Biochemist: The target is a LUD domain-containing protein from Flavobacteriaceae.

Target sequence: MPKPEIPVDEEFMINFKKNGGKFLYCEDENELRLNFFEILKENQWEKCEAYCSNLEIPKIFKHTKLKFNKNLSACVFLSDCEFLISNTGAILVSSCQMGDKRLADLPLNFIIIAKTSQMIKTIGEGLQKINKKHNRILPTNITTIKTFEEKKDSDFMTYGSTPKNLYLLLLEDL

Starting minibinder: NEEVEALLEPLEEALENGEISFREFLRRFRRIIRKHKISLRDQWRYLQEYYKFWERLRRRRRRRRRRR

Structural biologist: All structures and effects on binding here come from computation, not experiment.

Biochemist: What happens with Arg23 to Asp and Arg27 to Phe, in the binder's second helix?

Structural biologist: The pair underperforms in silico, with no reliable pose. In the parent sequence, Arg23 forms salt bridges with target Asp9 and Glu172, while Arg27 hydrogen-bonds to target Tyr25. Aspartate would probably repel those acids, and phenylalanine cannot make that bond.

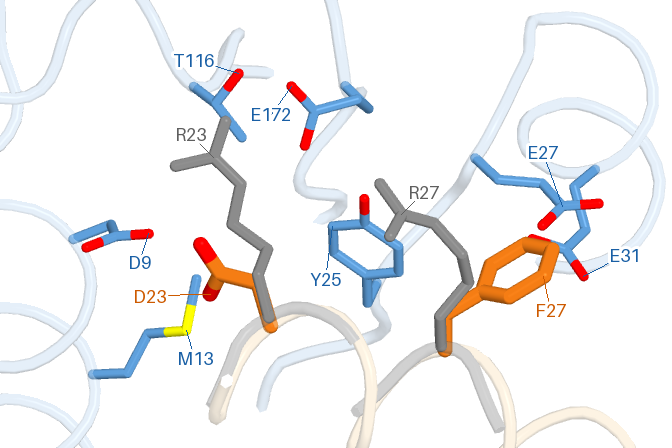
Arg23 to Asp and Arg27 to Phe, overlaid on the parent pose, with old side chains gray, new ones orange, and target residues including Asp9, Tyr25 and Glu172 blue. In every panel, a dashed line is a polar contact in that particular model; the text follows the consensus of the predictions, so the two can differ.

Biochemist: And Tyr51 to Leu, Lys52 to Ala and Arg58 to Leu, in the third helix?

Structural biologist: Together they are superior by the score and become the parent sequence. Tyr51 lay against target Ile14, Lys17 and Lys18; leucine keeps Lys17 and reaches Met13 and Phe23, plausibly a better hydrophobic fit. Ala52 only grazes the target. Leu58 retains target Ile6 but gives up Ile14 and a salt bridge to Glu10. No substitution can take sole credit.

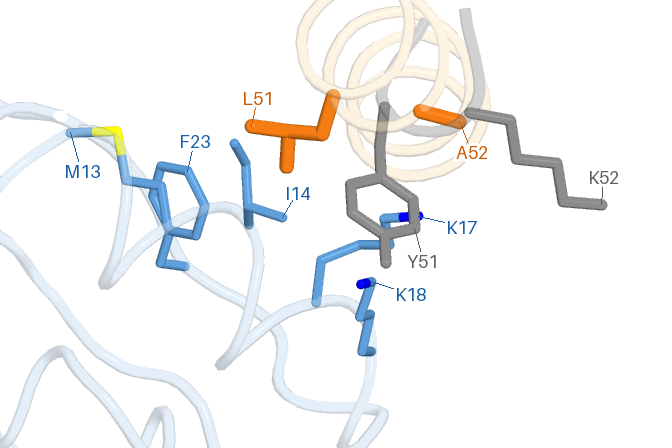
Tyr51 to Leu and Lys52 to Ala, with target Met13, Ile14, Lys17, Lys18 and Phe23.

Biochemist: Next, Leu26 to Arg with Ala52 to Pro?

Structural biologist: This step is predicted to be severely damaging, and its pose is uncertain. Arginine puts a charge where Leu26 rested on target Met13, and proline may disrupt the third helix. Either could be responsible.

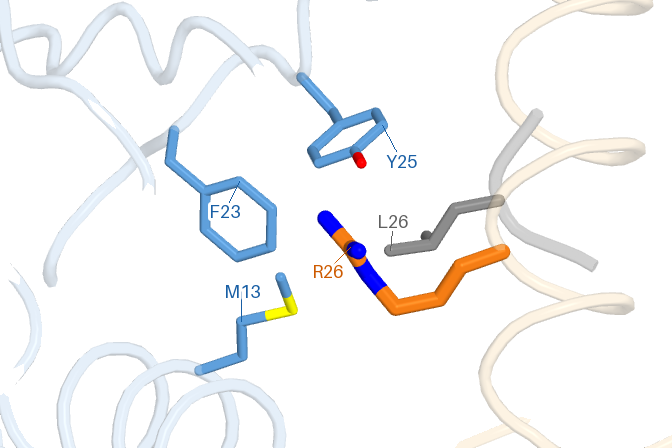
Leu26 to Arg, overlaid on the parent pose, with target Met13, Phe23 and Tyr25.

Biochemist: What about Leu26 to Met, Leu51 to Met and Ala52 to Gln?

Structural biologist: They are far inferior by the score, without a dependable pose. Both leucines contacted target Met13. Methionine is also hydrophobic, so shape may matter, but the contacts don't settle the cause.

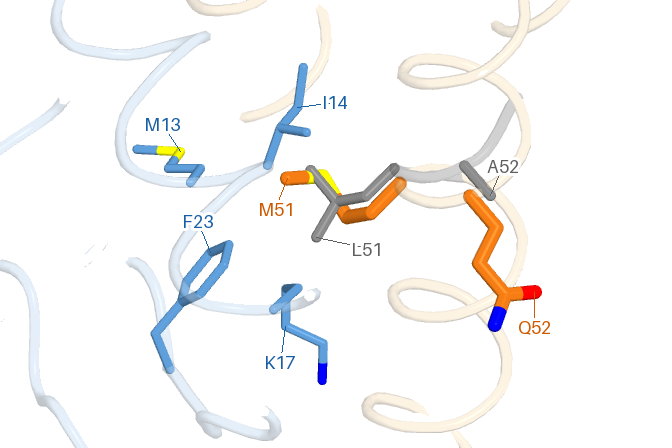
Leu51 to Met and Ala52 to Gln, with target Met13, Ile14, Lys17 and Phe23.

Biochemist: How do Arg30 to Asp and Arg62 to Tyr fare?

Structural biologist: They are predicted to destabilize the complex. Arg30 bonded to the backbone of target Tyr25 and paired with Glu31. Aspartate loses both interactions and sits near target Glu27 and Glu31, suggesting repulsion. Position 62 has only glancing contact either way.

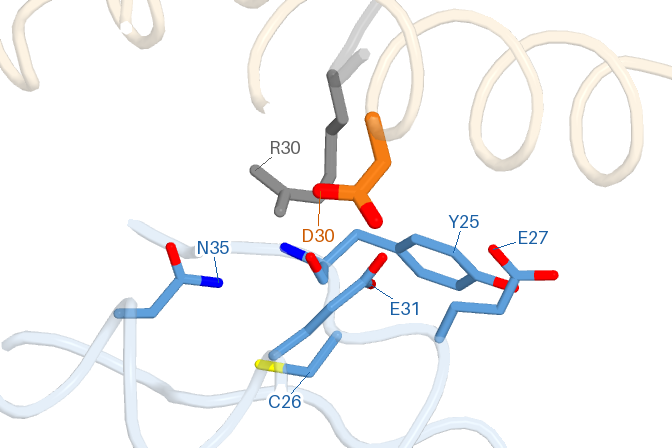
Arg30 to Asp, with target Tyr25, Glu27, Glu31 and Asn35.

Biochemist: And Arg34 to Glu alone?

Structural biologist: It underperforms in silico. This second-helix arginine touched target Leu34 and hydrogen-bonded to Asn35. Glutamate does neither and brings negative charge near target Glu31, a likely penalty.

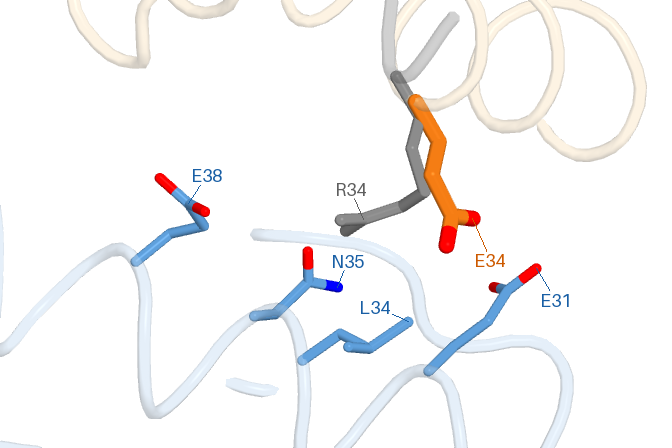
Arg34 to Glu, with target Glu31, Leu34, Asn35 and Glu38.

Biochemist: What comes of Arg27 to Trp with Leu47 to Glu?

Structural biologist: The combination is predicted to be highly damaging, and no trustworthy pose emerges. It removes a positive charge beside target Glu27 and puts an acid where third-helix Leu47 met target Phe23. Both could contribute.

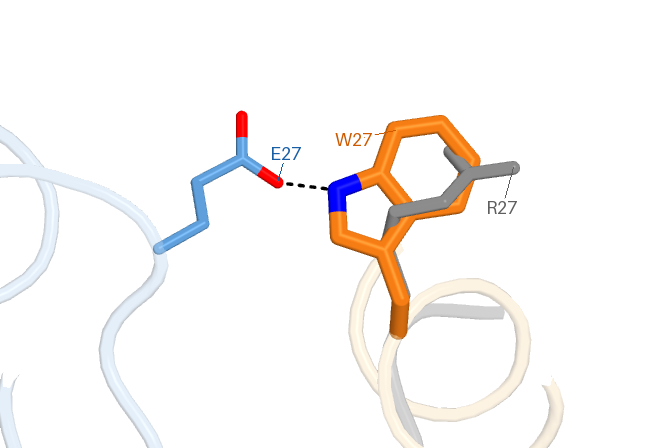
Arg27 to Trp, with target Glu27.

Biochemist: How about Leu51 to Phe?

Structural biologist: Phenylalanine is inferior by the score. It abandons target Met13 and Phe23 for Ile14 and Lys18, reproducing the original tyrosine's contacts, and binder Leu47 also loses Phe23. An aromatic ring seems a poorer fit here than leucine.

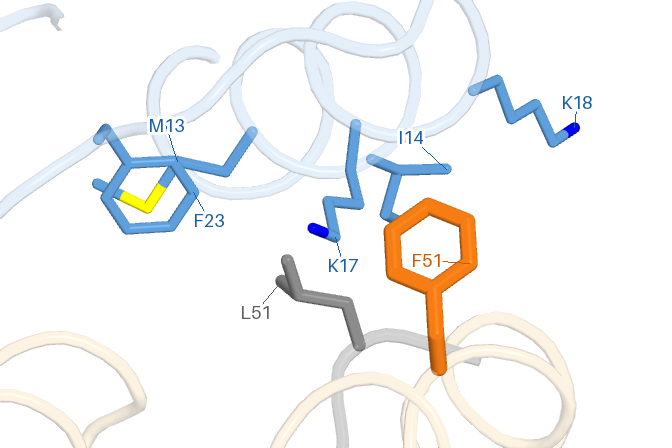
Leu51 to Phe, with target Met13, Ile14, Lys17, Lys18 and Phe23.

Biochemist: And Trp44 to Phe, in the third helix?

Structural biologist: It outperforms the parent sequence in silico by a wide margin and replaces it. Tryptophan lay across target Lys17, Gly21, Lys22 and Phe23. Phenylalanine keeps the latter two and adds Leu24 and Tyr167, so the smaller ring apparently sits better against the target's strands.

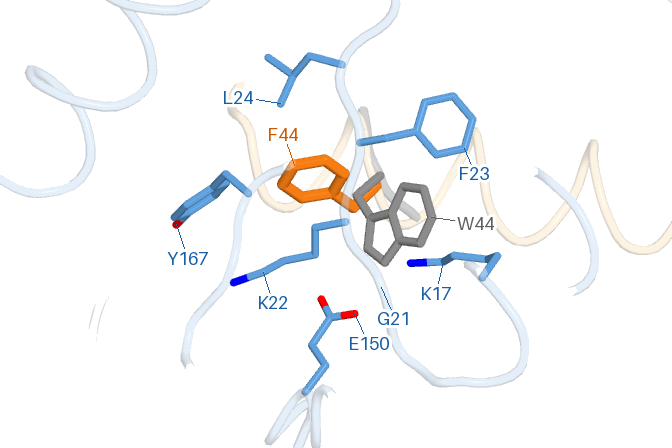
Trp44 to Phe, with target Lys17, Gly21, Lys22, Phe23, Leu24 and Tyr167.

Biochemist: What does Arg30 to Lys do?

Structural biologist: It is predicted to be tolerated, with no clear gain, so arginine stays. In this parent sequence Arg30 bonds with target Asn35 and Glu38; lysine pairs with Glu27 and Glu31 instead. Positive charge may matter more than the exact partner.

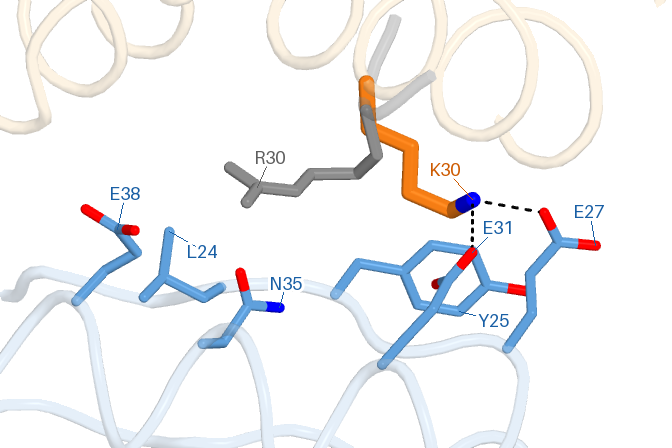
Arg30 to Lys, with target Tyr25, Glu27, Glu31, Asn35 and Glu38.

Biochemist: Then Ile38 to Trp, in a binder loop, with Leu51 to Ala?

Structural biologist: That step is predicted to destabilize the complex greatly. Ile38 only brushed the target, and tryptophan finds no stable contact. Ala51 keeps target Lys17 but loses Met13, Ile14 and Phe23. Lost hydrophobic packing is the likelier cause, though it isn't isolated.

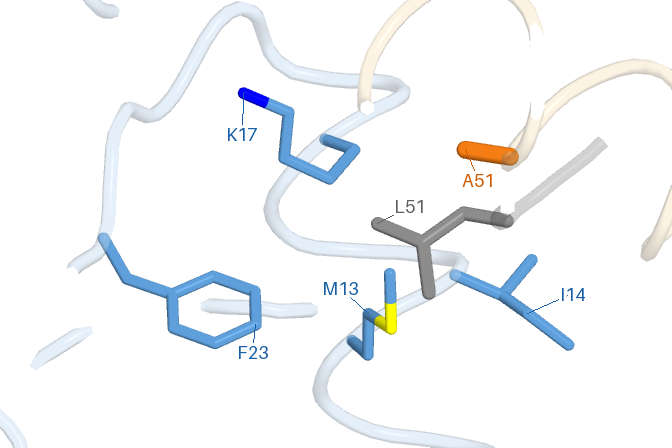
Leu51 to Ala, with target Met13, Ile14, Lys17 and Phe23.

Biochemist: What about Arg34 to Asn, Leu40 to Asn and Phe44 to Tyr?

Structural biologist: The trio underperforms heavily in silico. Asn34 loses the salt bridge to target Glu31 and the bond to Asn35. Asn40 trades packing on target Glu38, Ile39 and Glu42 for a Leu24 contact and a hydrogen bond to Glu42. Tyr44 loses target Phe23. The blame can't be apportioned.

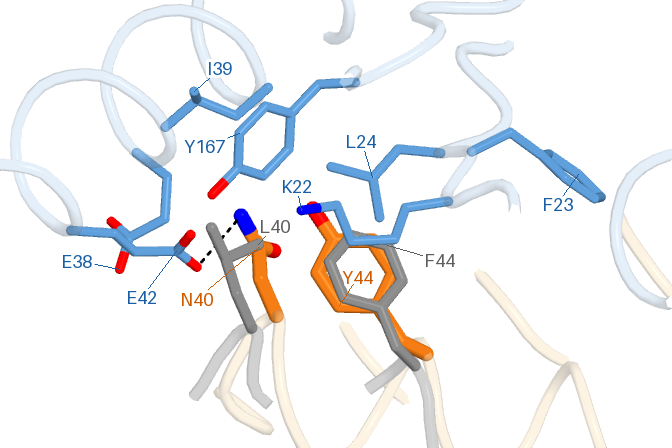
Phe44 to Tyr and Leu40 to Asn, with target Phe23, Leu24, Glu38, Ile39, Glu42 and Tyr167.

Biochemist: And Gln43 to Ala, in the third helix?

Structural biologist: It is about level by the score and isn't carried forward. The hydrogen bond to target Glu38 disappears, so it either contributes little or is offset by shifts elsewhere.

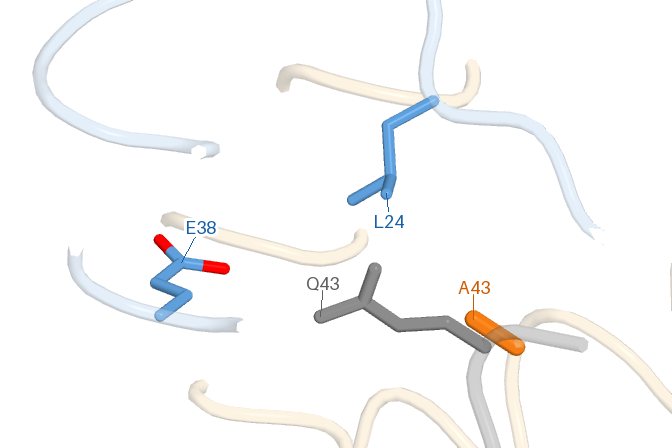
Gln43 to Ala, with target Leu24 and Glu38.

Biochemist: How do Leu47 to Gln and Arg62 to Ile compare?

Structural biologist: They are predicted to be advantageous and join the parent sequence. Gln47 keeps leucine's contact with target Phe23 while adding hydrogen bonds to that residue's backbone and to Lys17. Ile62 rests on target Ile6, which arginine only skimmed. Either or both may account for the gain.

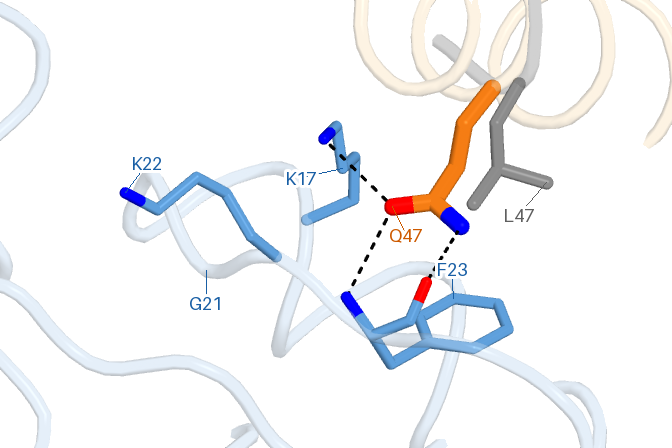
Leu47 to Gln, with target Lys17, Gly21, Lys22 and Phe23.

Biochemist: And Gln47 to Trp?

Structural biologist: Tryptophan is markedly inferior by the score. It still touches target Phe23, but both of glutamine's hydrogen bonds vanish, as does binder Phe44's backbone bond to target Lys17. Bulk apparently cannot replace that polar network.

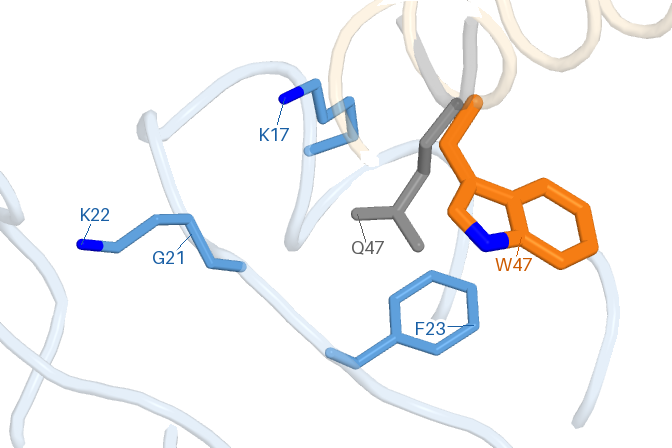
Gln47 to Trp, with target Lys17, Gly21, Lys22 and Phe23.

Biochemist: Which design comes out best overall?

Structural biologist: The one carrying Phe44, Gln47, Leu51, Ala52, Leu58 and Ile62. It far outperforms the start in silico, with a confidently predicted interface.

Its sequence: NEEVEALLEPLEEALENGEISFREFLRRFRRIIRKHKISLRDQFRYQQEYLAFWERLLRRRIRRRRRR

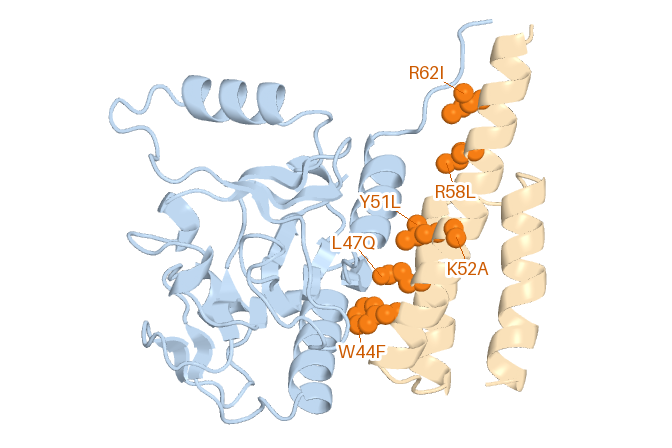
The final complex, with the target pale blue, the binder pale orange, and side chains that differ from the start as orange spheres.

Biochemist: So what does this target want from a binder?

Structural biologist: The predictions favor closely fitted hydrophobic side chains on the third helix: phenylalanine at 44 against target Lys22, Phe23, Leu24 and Tyr167, and leucine at 51 against Met13, Ile14 and Phe23. Between them, glutamine at 47 supplies neutral hydrogen bonding. Leucines at 26 and 40, and the aliphatic residues at 58 and 62 beside target Ile6, complete the packing, though none was varied alone.

On the second helix, they favor positive charge facing the target's acids: arginine at 34, arginine or lysine at 30, and probably the arginines at 23 and 27. Gln43 appears dispensable. They disfavor acids along that face, tryptophan at 44 or 47, and an aromatic ring or, probably, a very small side chain at 51.